Side-chain replacements in a nanobody designed against CusF

The target is CusF, a bacterial copper and silver efflux protein.

Target sequence: MQFTHTLLKALAIACISAAALAQTALPYTDGEVRKVDLSAQKITLKHGEIKNLEMPPMSMVFQVKNPALLEKIKAGDKVKFTAEQIGSALVVTDIQPAP

Starting nanobody, numbered sequentially like the target: EVQLLESGGGEVQPGGSLRLSCAASGFTFRNKGLSWYRQAPGKQREWVSVIDSDGYTGYAESVKGRFTISRDNAKNTLYLQMSSLRAEDTAVYYCAKFLGDGQPYTRYWGQGTLVTVKP

The two are predicted to dock like this:
Amino acid sequence: MQFTHTLLKALAIACISAAALAQTALPYTDGEVRKVDLSAQKITLKHGEIKNLEMPPMSMVFQVKNPALLEKIKAGDKVKFTAEQIGSALVVTDIQPAP
Amino acid sequence: EVQLLESGGGEVQPGGSLRLSCAASGFTFRNKGLSWYRQAPGKQREWVSVIDSDGYTGYAESVKGRFTISRDNAKNTLYLQMSSLRAEDTAVYYCAKFLGDGQPYTRYWGQGTLVTVKP
Repeated sequence: MQFTHTLLKALAIACISAAALAQTALPYTDGEVRKVDLSAQKITLKHGEIKNLEMPPMSMVFQVKNPALLEKIKAGDKVKFTAEQIGSALVVTDIQPAP
Repeated sequence: EVQLLESGGGEVQPGGSLRLSCAASGFTFRNKGLSWYRQAPGKQREWVSVIDSDGYTGYAESVKGRFTISRDNAKNTLYLQMSSLRAEDTAVYYCAKFLGDGQPYTRYWGQGTLVTVKP
């Protein structure tokens, strides 16, 4: 969202404040893998609150556009992940095994 | 049409108790997960509690041990029993229903009920 100046650029940029939107990074959510469907590129997660989606703890099916994310992931794994809604789809954007 | 109607808000002293209700209609209540959210003035809406259709419950850390979510499927009603109330619990409380389980994720919100904990 927001923060420089040369004489010309200072006039063109009324201000970009570096402080304003710390919402550019998606928050990580804890979860447990219930099912992985590699052929459909989907994962079912029992997850904690997903704050950026105002989604309470629940079990939900997510799309995964990058199948490489699923290579180290299997049912029963504890994970941390990021997600967003793209159109009508819920999409996992990053997922890692959690300790 | 989905409708969620909260009630039971009011003013209460610190350490007091309130029970919120959410009357639901327009969907098959017993098969859906439901939750409470709250929004204090000038703050983002935050999750408070969830109960799923299997009866599992979850709570935000800030309310754990003080609030109890429950449901009455015969009355299509969600409850939030609040005890040991604190000033920081002052907020508008919202009942929420969400679609999941193979449907596009959609949130339905009630109109809210105001809880004020006097200083």

Every structure and outcome here is a computer prediction, not a laboratory measurement.

Is it bad news for binding to put F98L and Y105T into CDR3 of the starting nanobody, our reference?

Result: Yes, predicted binding suffers badly. Before this round, F98 rests on target P56 and M58, while Y105 lies against target M55 and L90 and hydrogen-bonds to the E54 backbone. With both rings gone, no reliable binding position emerges, and neither replacement can be blamed alone.

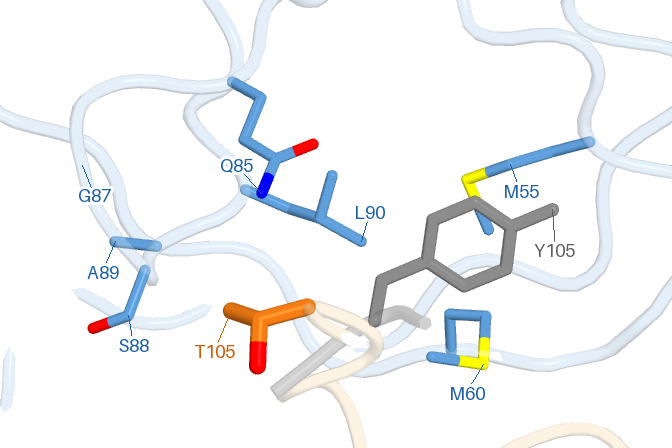
Y105T near target M55, Q85 and L90, with the old side chain gray, the new one orange and target residues blue. Here and below, any dashes link polar atoms that lie close in one sampled model; the text follows the consensus of the predictions, so the two can differ.

Would you expect V50M in CDR2 and R107H in CDR3 to loosen the binder's hold?

Result: Yes, the modelled hold loosens. V50 sits on target P56 and P57, and R107 bonds to the backbone of target L53 while touching E54. Methionine may be too bulky or histidine too short, but the variant's placement is too uncertain to tell.

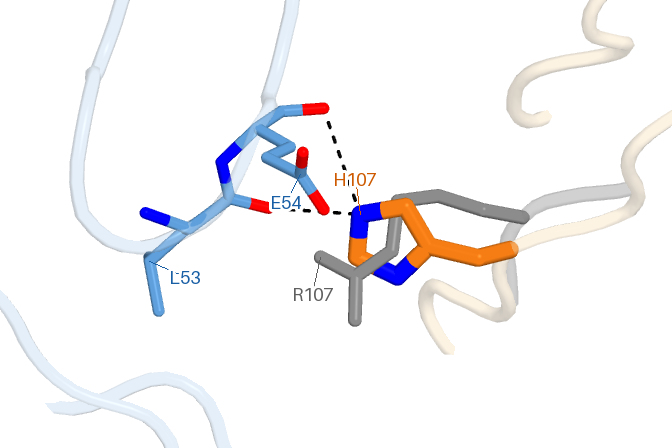
R107H beside target L53 and E54.

What is the binding outcome of F98H alone?

Result: A predicted reduction, with no dependable arrangement of the complex. Histidine keeps a ring but is smaller and more polar, which probably suits the nonpolar surface of target P56 and M58 less well.

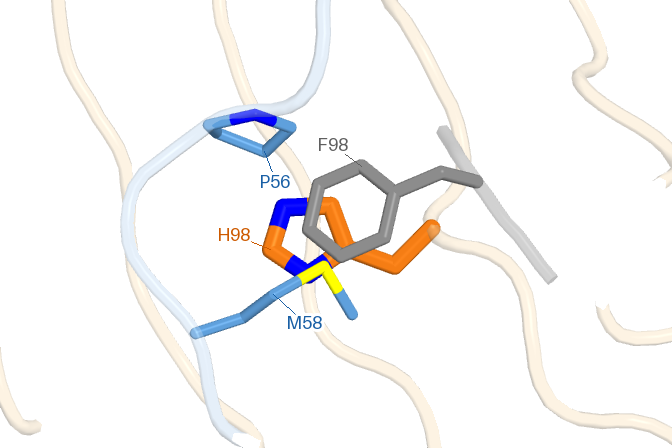
F98H beside target P56 and M58.

Would skipping the CDR3 pair L99F and Y105N mean missing a better binder?

Result: No, it is predicted to bind about the same. N105 gives up tyrosine's packing on target M55 and L90, keeps the bond to Q85 and adds one to the S88 backbone. F99 reaches target M55, where leucine had no steady contact, and binder R107 stops resting on target E54. The reference is unchanged.

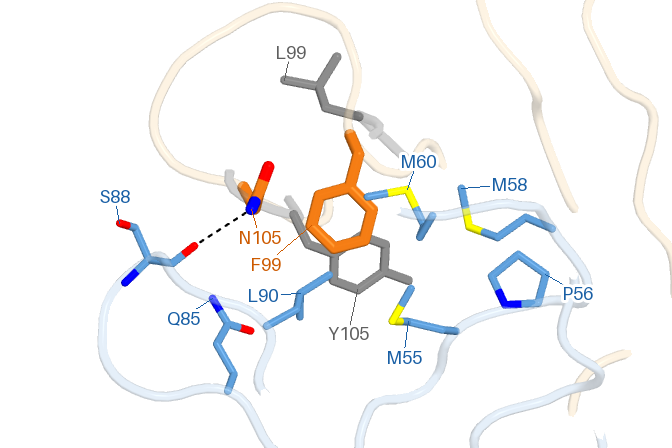
L99F and Y105N among target M55, Q85, S88 and L90.

Can you order Y105N by itself without worrying about losing binding?

Result: No, predicted binding drops sharply, and the binder has no clear placement. Comparison with the previous round shows that L99F offsets this loss, perhaps by supplying another ring against target M55.

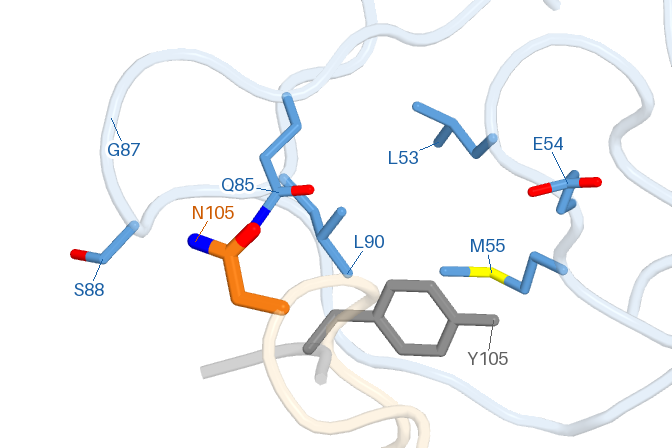
Y105N laid onto the reference pose, near target E54, M55, Q85 and L90.

If D101P went into CDR3, would the complex be more or less stable?

Result: Less stable in the prediction, with no trustworthy pose. D101 only grazes target M60, so its contacts explain little. Proline restricts the backbone and may distort the loop.

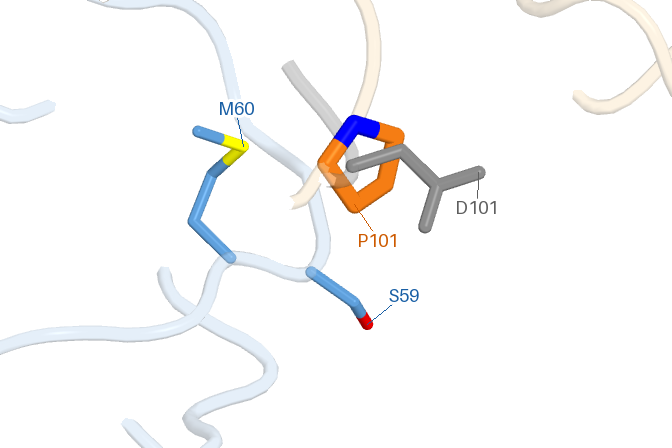
D101P near target S59 and M60.

Are G33N in CDR1 and Y56D in CDR2 bad news for binding?

Result: No, predicted binding rises, and this pair joins the reference. Neither old residue had a steady contact. Now N33 touches target M58 and hydrogen-bonds to the S59 backbone, while the negative D56 forms a salt bridge with target K46. Either replacement could be responsible.

The binder also shifts. Its W47 gains hydrogen bonds to target E49 and E54, and its R107 gains one to the E54 backbone. In exchange, binder R45 loses its salt bridge to target E54, and binder S35 and Y37 lose some packing.

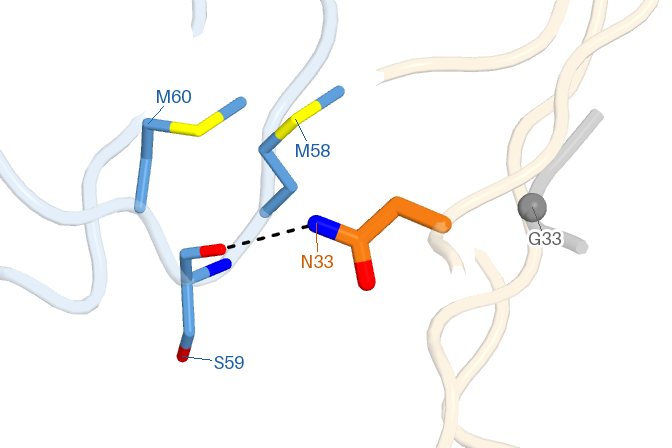
G33N beside target M58, S59 and M60.

Would you expect R107N to loosen the new reference's hold?

Result: Yes, the computed hold weakens. Arginine bonds to the backbone of both target L53 and E54, whereas the shorter asparagine reaches only E54. The binder moves and loses hydrogen bonds from N33 and W47, suggesting that arginine helps set its position.

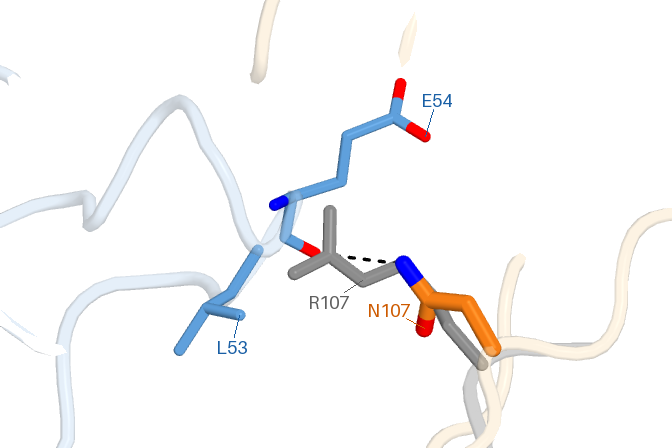
R107N beside target L53 and E54, with the old binder laid onto the new pose.

What does F98Y do to binding?

Result: It brings a large predicted reduction. The ring still covers target P56 and M58 and now meets M60, while binder W47 loses its bond to target E54. These contacts hardly explain so large a fall, though burying a hydroxyl among nonpolar side chains may be costly.

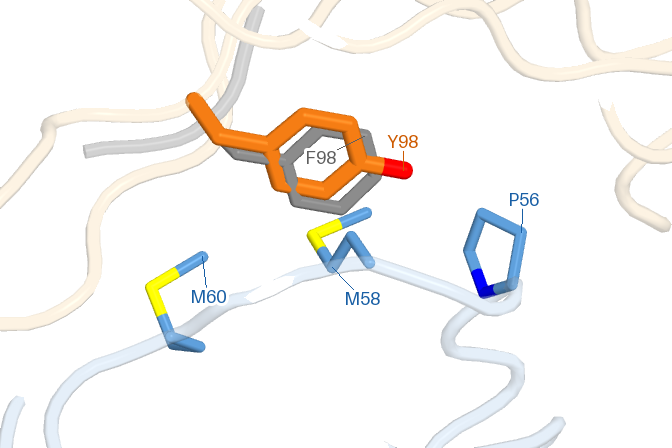
F98Y among target P56, M58 and M60.

Would leaving V50S off the panel mean missing a better binder?

Result: No, predicted binding declines. Valine covers target P56 and P57, but the small, polar serine only brushes P56, probably leaving the prolines poorly packed. The binder shifts, and its N33 loses target M58 and S59.

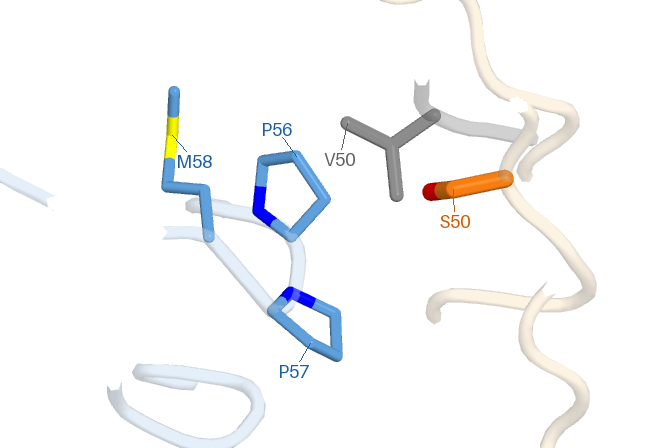
V50S near target P56, P57 and M58.

Can you put G100R into CDR3 without losing binding?

Result: No, binding is expected to drop. Glycine lightly touches target M60, and arginine finds no steady partner. The binder moves, regaining its R45 salt bridge but losing hydrogen bonds from N33 and W47.

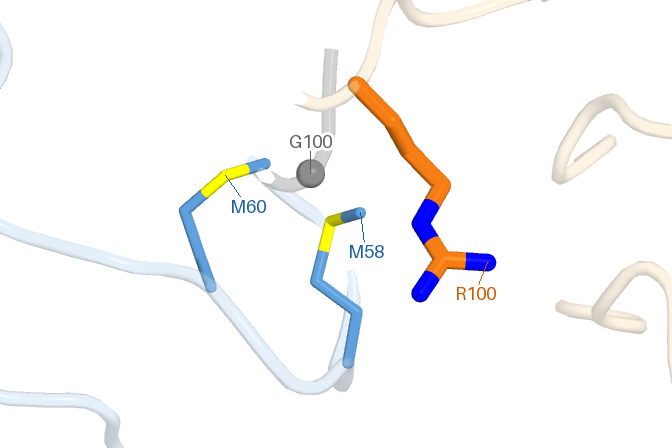
G100R near target M58 and M60.

With S35N in CDR1 and R107K in CDR3, would the complex be more or less stable?

Result: Less stable, as modelled. N35 meets target P56 more fully than serine, and K107 keeps the bond to target L53 while trading the E54 backbone bond for a salt bridge. However, the pose changes and binder N33 loses its contacts, which may outweigh the local gains.

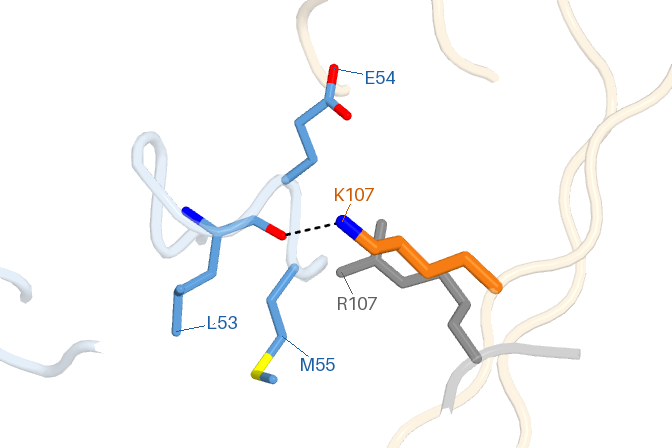
R107K beside target L53, E54 and M55.

Is N33S bad news for binding?

Result: Yes, predicted binding suffers. Serine seems too short to keep asparagine's contacts with target M58 and S59. As the binder shifts, its D56 also loses the salt bridge to target K46, so N33 may support contacts beyond its own.

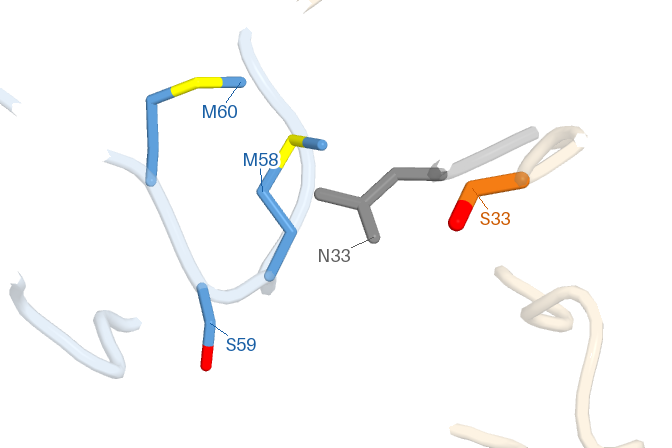
N33S near target M58, S59 and M60.

Would you expect G100K to loosen the binder's grip?

Result: Yes, the predicted grip loosens. Like arginine, lysine loses the light touch on target M60, and the same N33 and W47 bonds disappear. The loop may need glycine's small size or flexibility, or may tolerate positive charge poorly here.

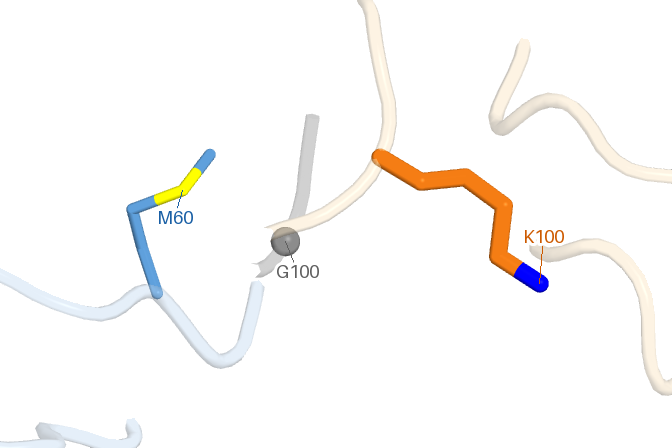
G100K near target M60.

What is the binding outcome of N33F together with D101E?

Result: A computed reduction. F33 still lies against target M58, but its ring cannot hydrogen-bond to S59, and E101 loses aspartate's faint contact with target V61. The pose shifts, separating binder D56 from target K46. The two replacements' effects cannot be separated.

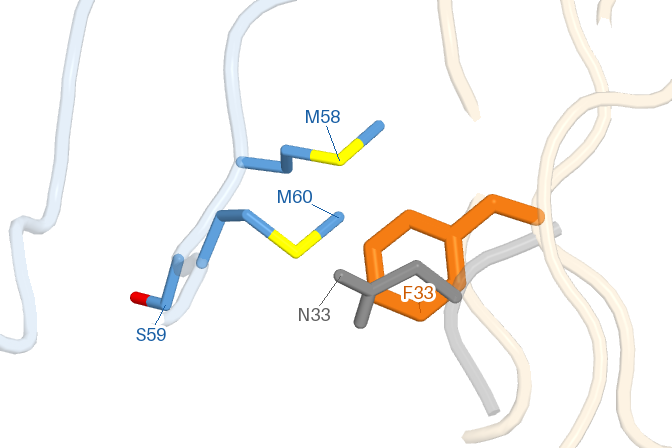
N33F beside target M58, S59 and M60.

Would passing over Q103V in CDR3 mean missing a better binder?

Result: Yes, it is predicted to bind better, and it enters the reference. Glutamine only skims target K42, whereas valine settles against target Q63. Its compact, branched side chain may pack more readily or steady the loop.

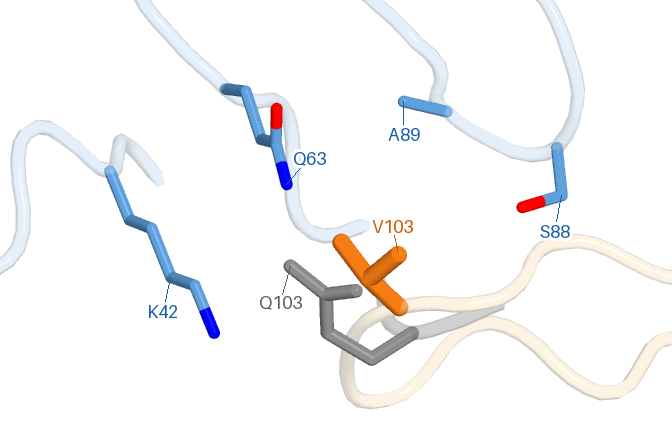
Q103V among target K42, Q63, S88 and A89.

Can you order S35T in CDR1 with D54S in CDR2 and expect to keep binding?

Result: No, predicted binding falls. Like serine, T35 makes only glancing contact. Binder D54, however, forms salt bridges with target R34 and K46, and neutral S54 keeps neither. Binder D52 also loses target K46 and M58, and V50 loses target P57. Removing the charge is the likelier cause, though it is not tested alone.

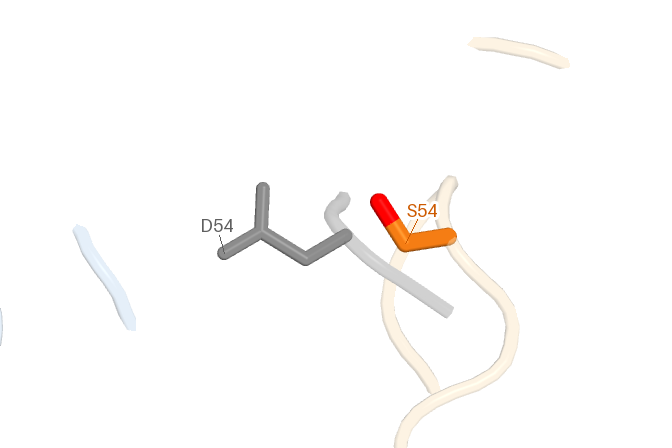
D54S, with the old binder laid onto the new pose and no target residue close enough to draw.

If P104T went into CDR3, would the complex be more or less stable?

Result: More stable in the prediction, so the replacement is kept. Both residues merely graze target S88, but the neighboring backbone gains hydrogen bonds: D101 to target K42, G102 to target Q63 and V103 to target S88. Removing proline's constraint plausibly lets the loop fit more closely.

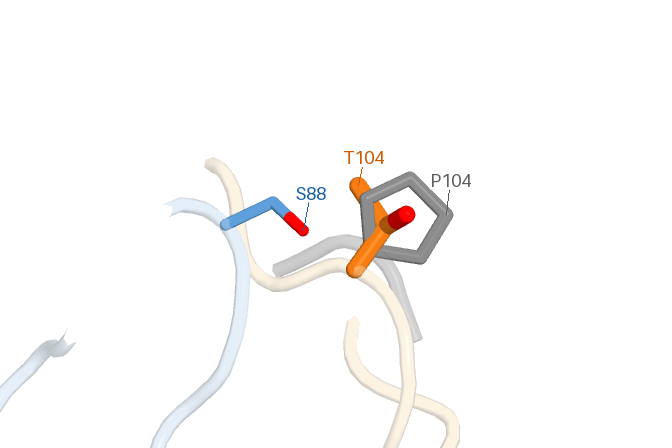
P104T beside target S88.

The best design overall carries G33N, Y56D, Q103V and P104T, and is predicted to bind far better than the start.

Final sequence: EVQLLESGGGEVQPGGSLRLSCAASGFTFRNKNLSWYRQAPGKQREWVSVIDSDGDTGYAESVKGRFTISRDNAKNTLYLQMSSLRAEDTAVYYCAKFLGDGVTYTRYWGQGTLVTVKP

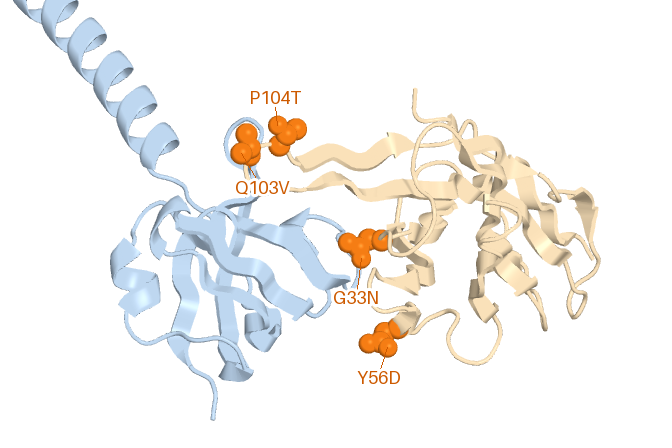
The final complex, with the target pale blue, the binder pale orange and the side chains that differ from the start as orange spheres.

The predictions favor nonpolar cover for CusF's methionines and prolines: binder W47 and V50 on target P56 and P57, F98 on target P56 and M58, and Y105 on target M55, M60 and L90. Phenylalanine at binder position 99 can offset Y105N, without a net gain.

Around that core, they favor binder N33 reaching the target S59 backbone, Y37 and R107 holding the target backbone around E54, and aspartates at binder positions 52, 54 and 56 facing the positive patch of target R34 and K46. In CDR3, they favor V103 and T104, in a loop whose backbone bonds to the target.

They argue against histidine or tyrosine at binder position 98, serine at 33 or 50, long positive side chains at 100, proline at 101, asparagine at 107, and removing the Y105 ring with nothing to take its place.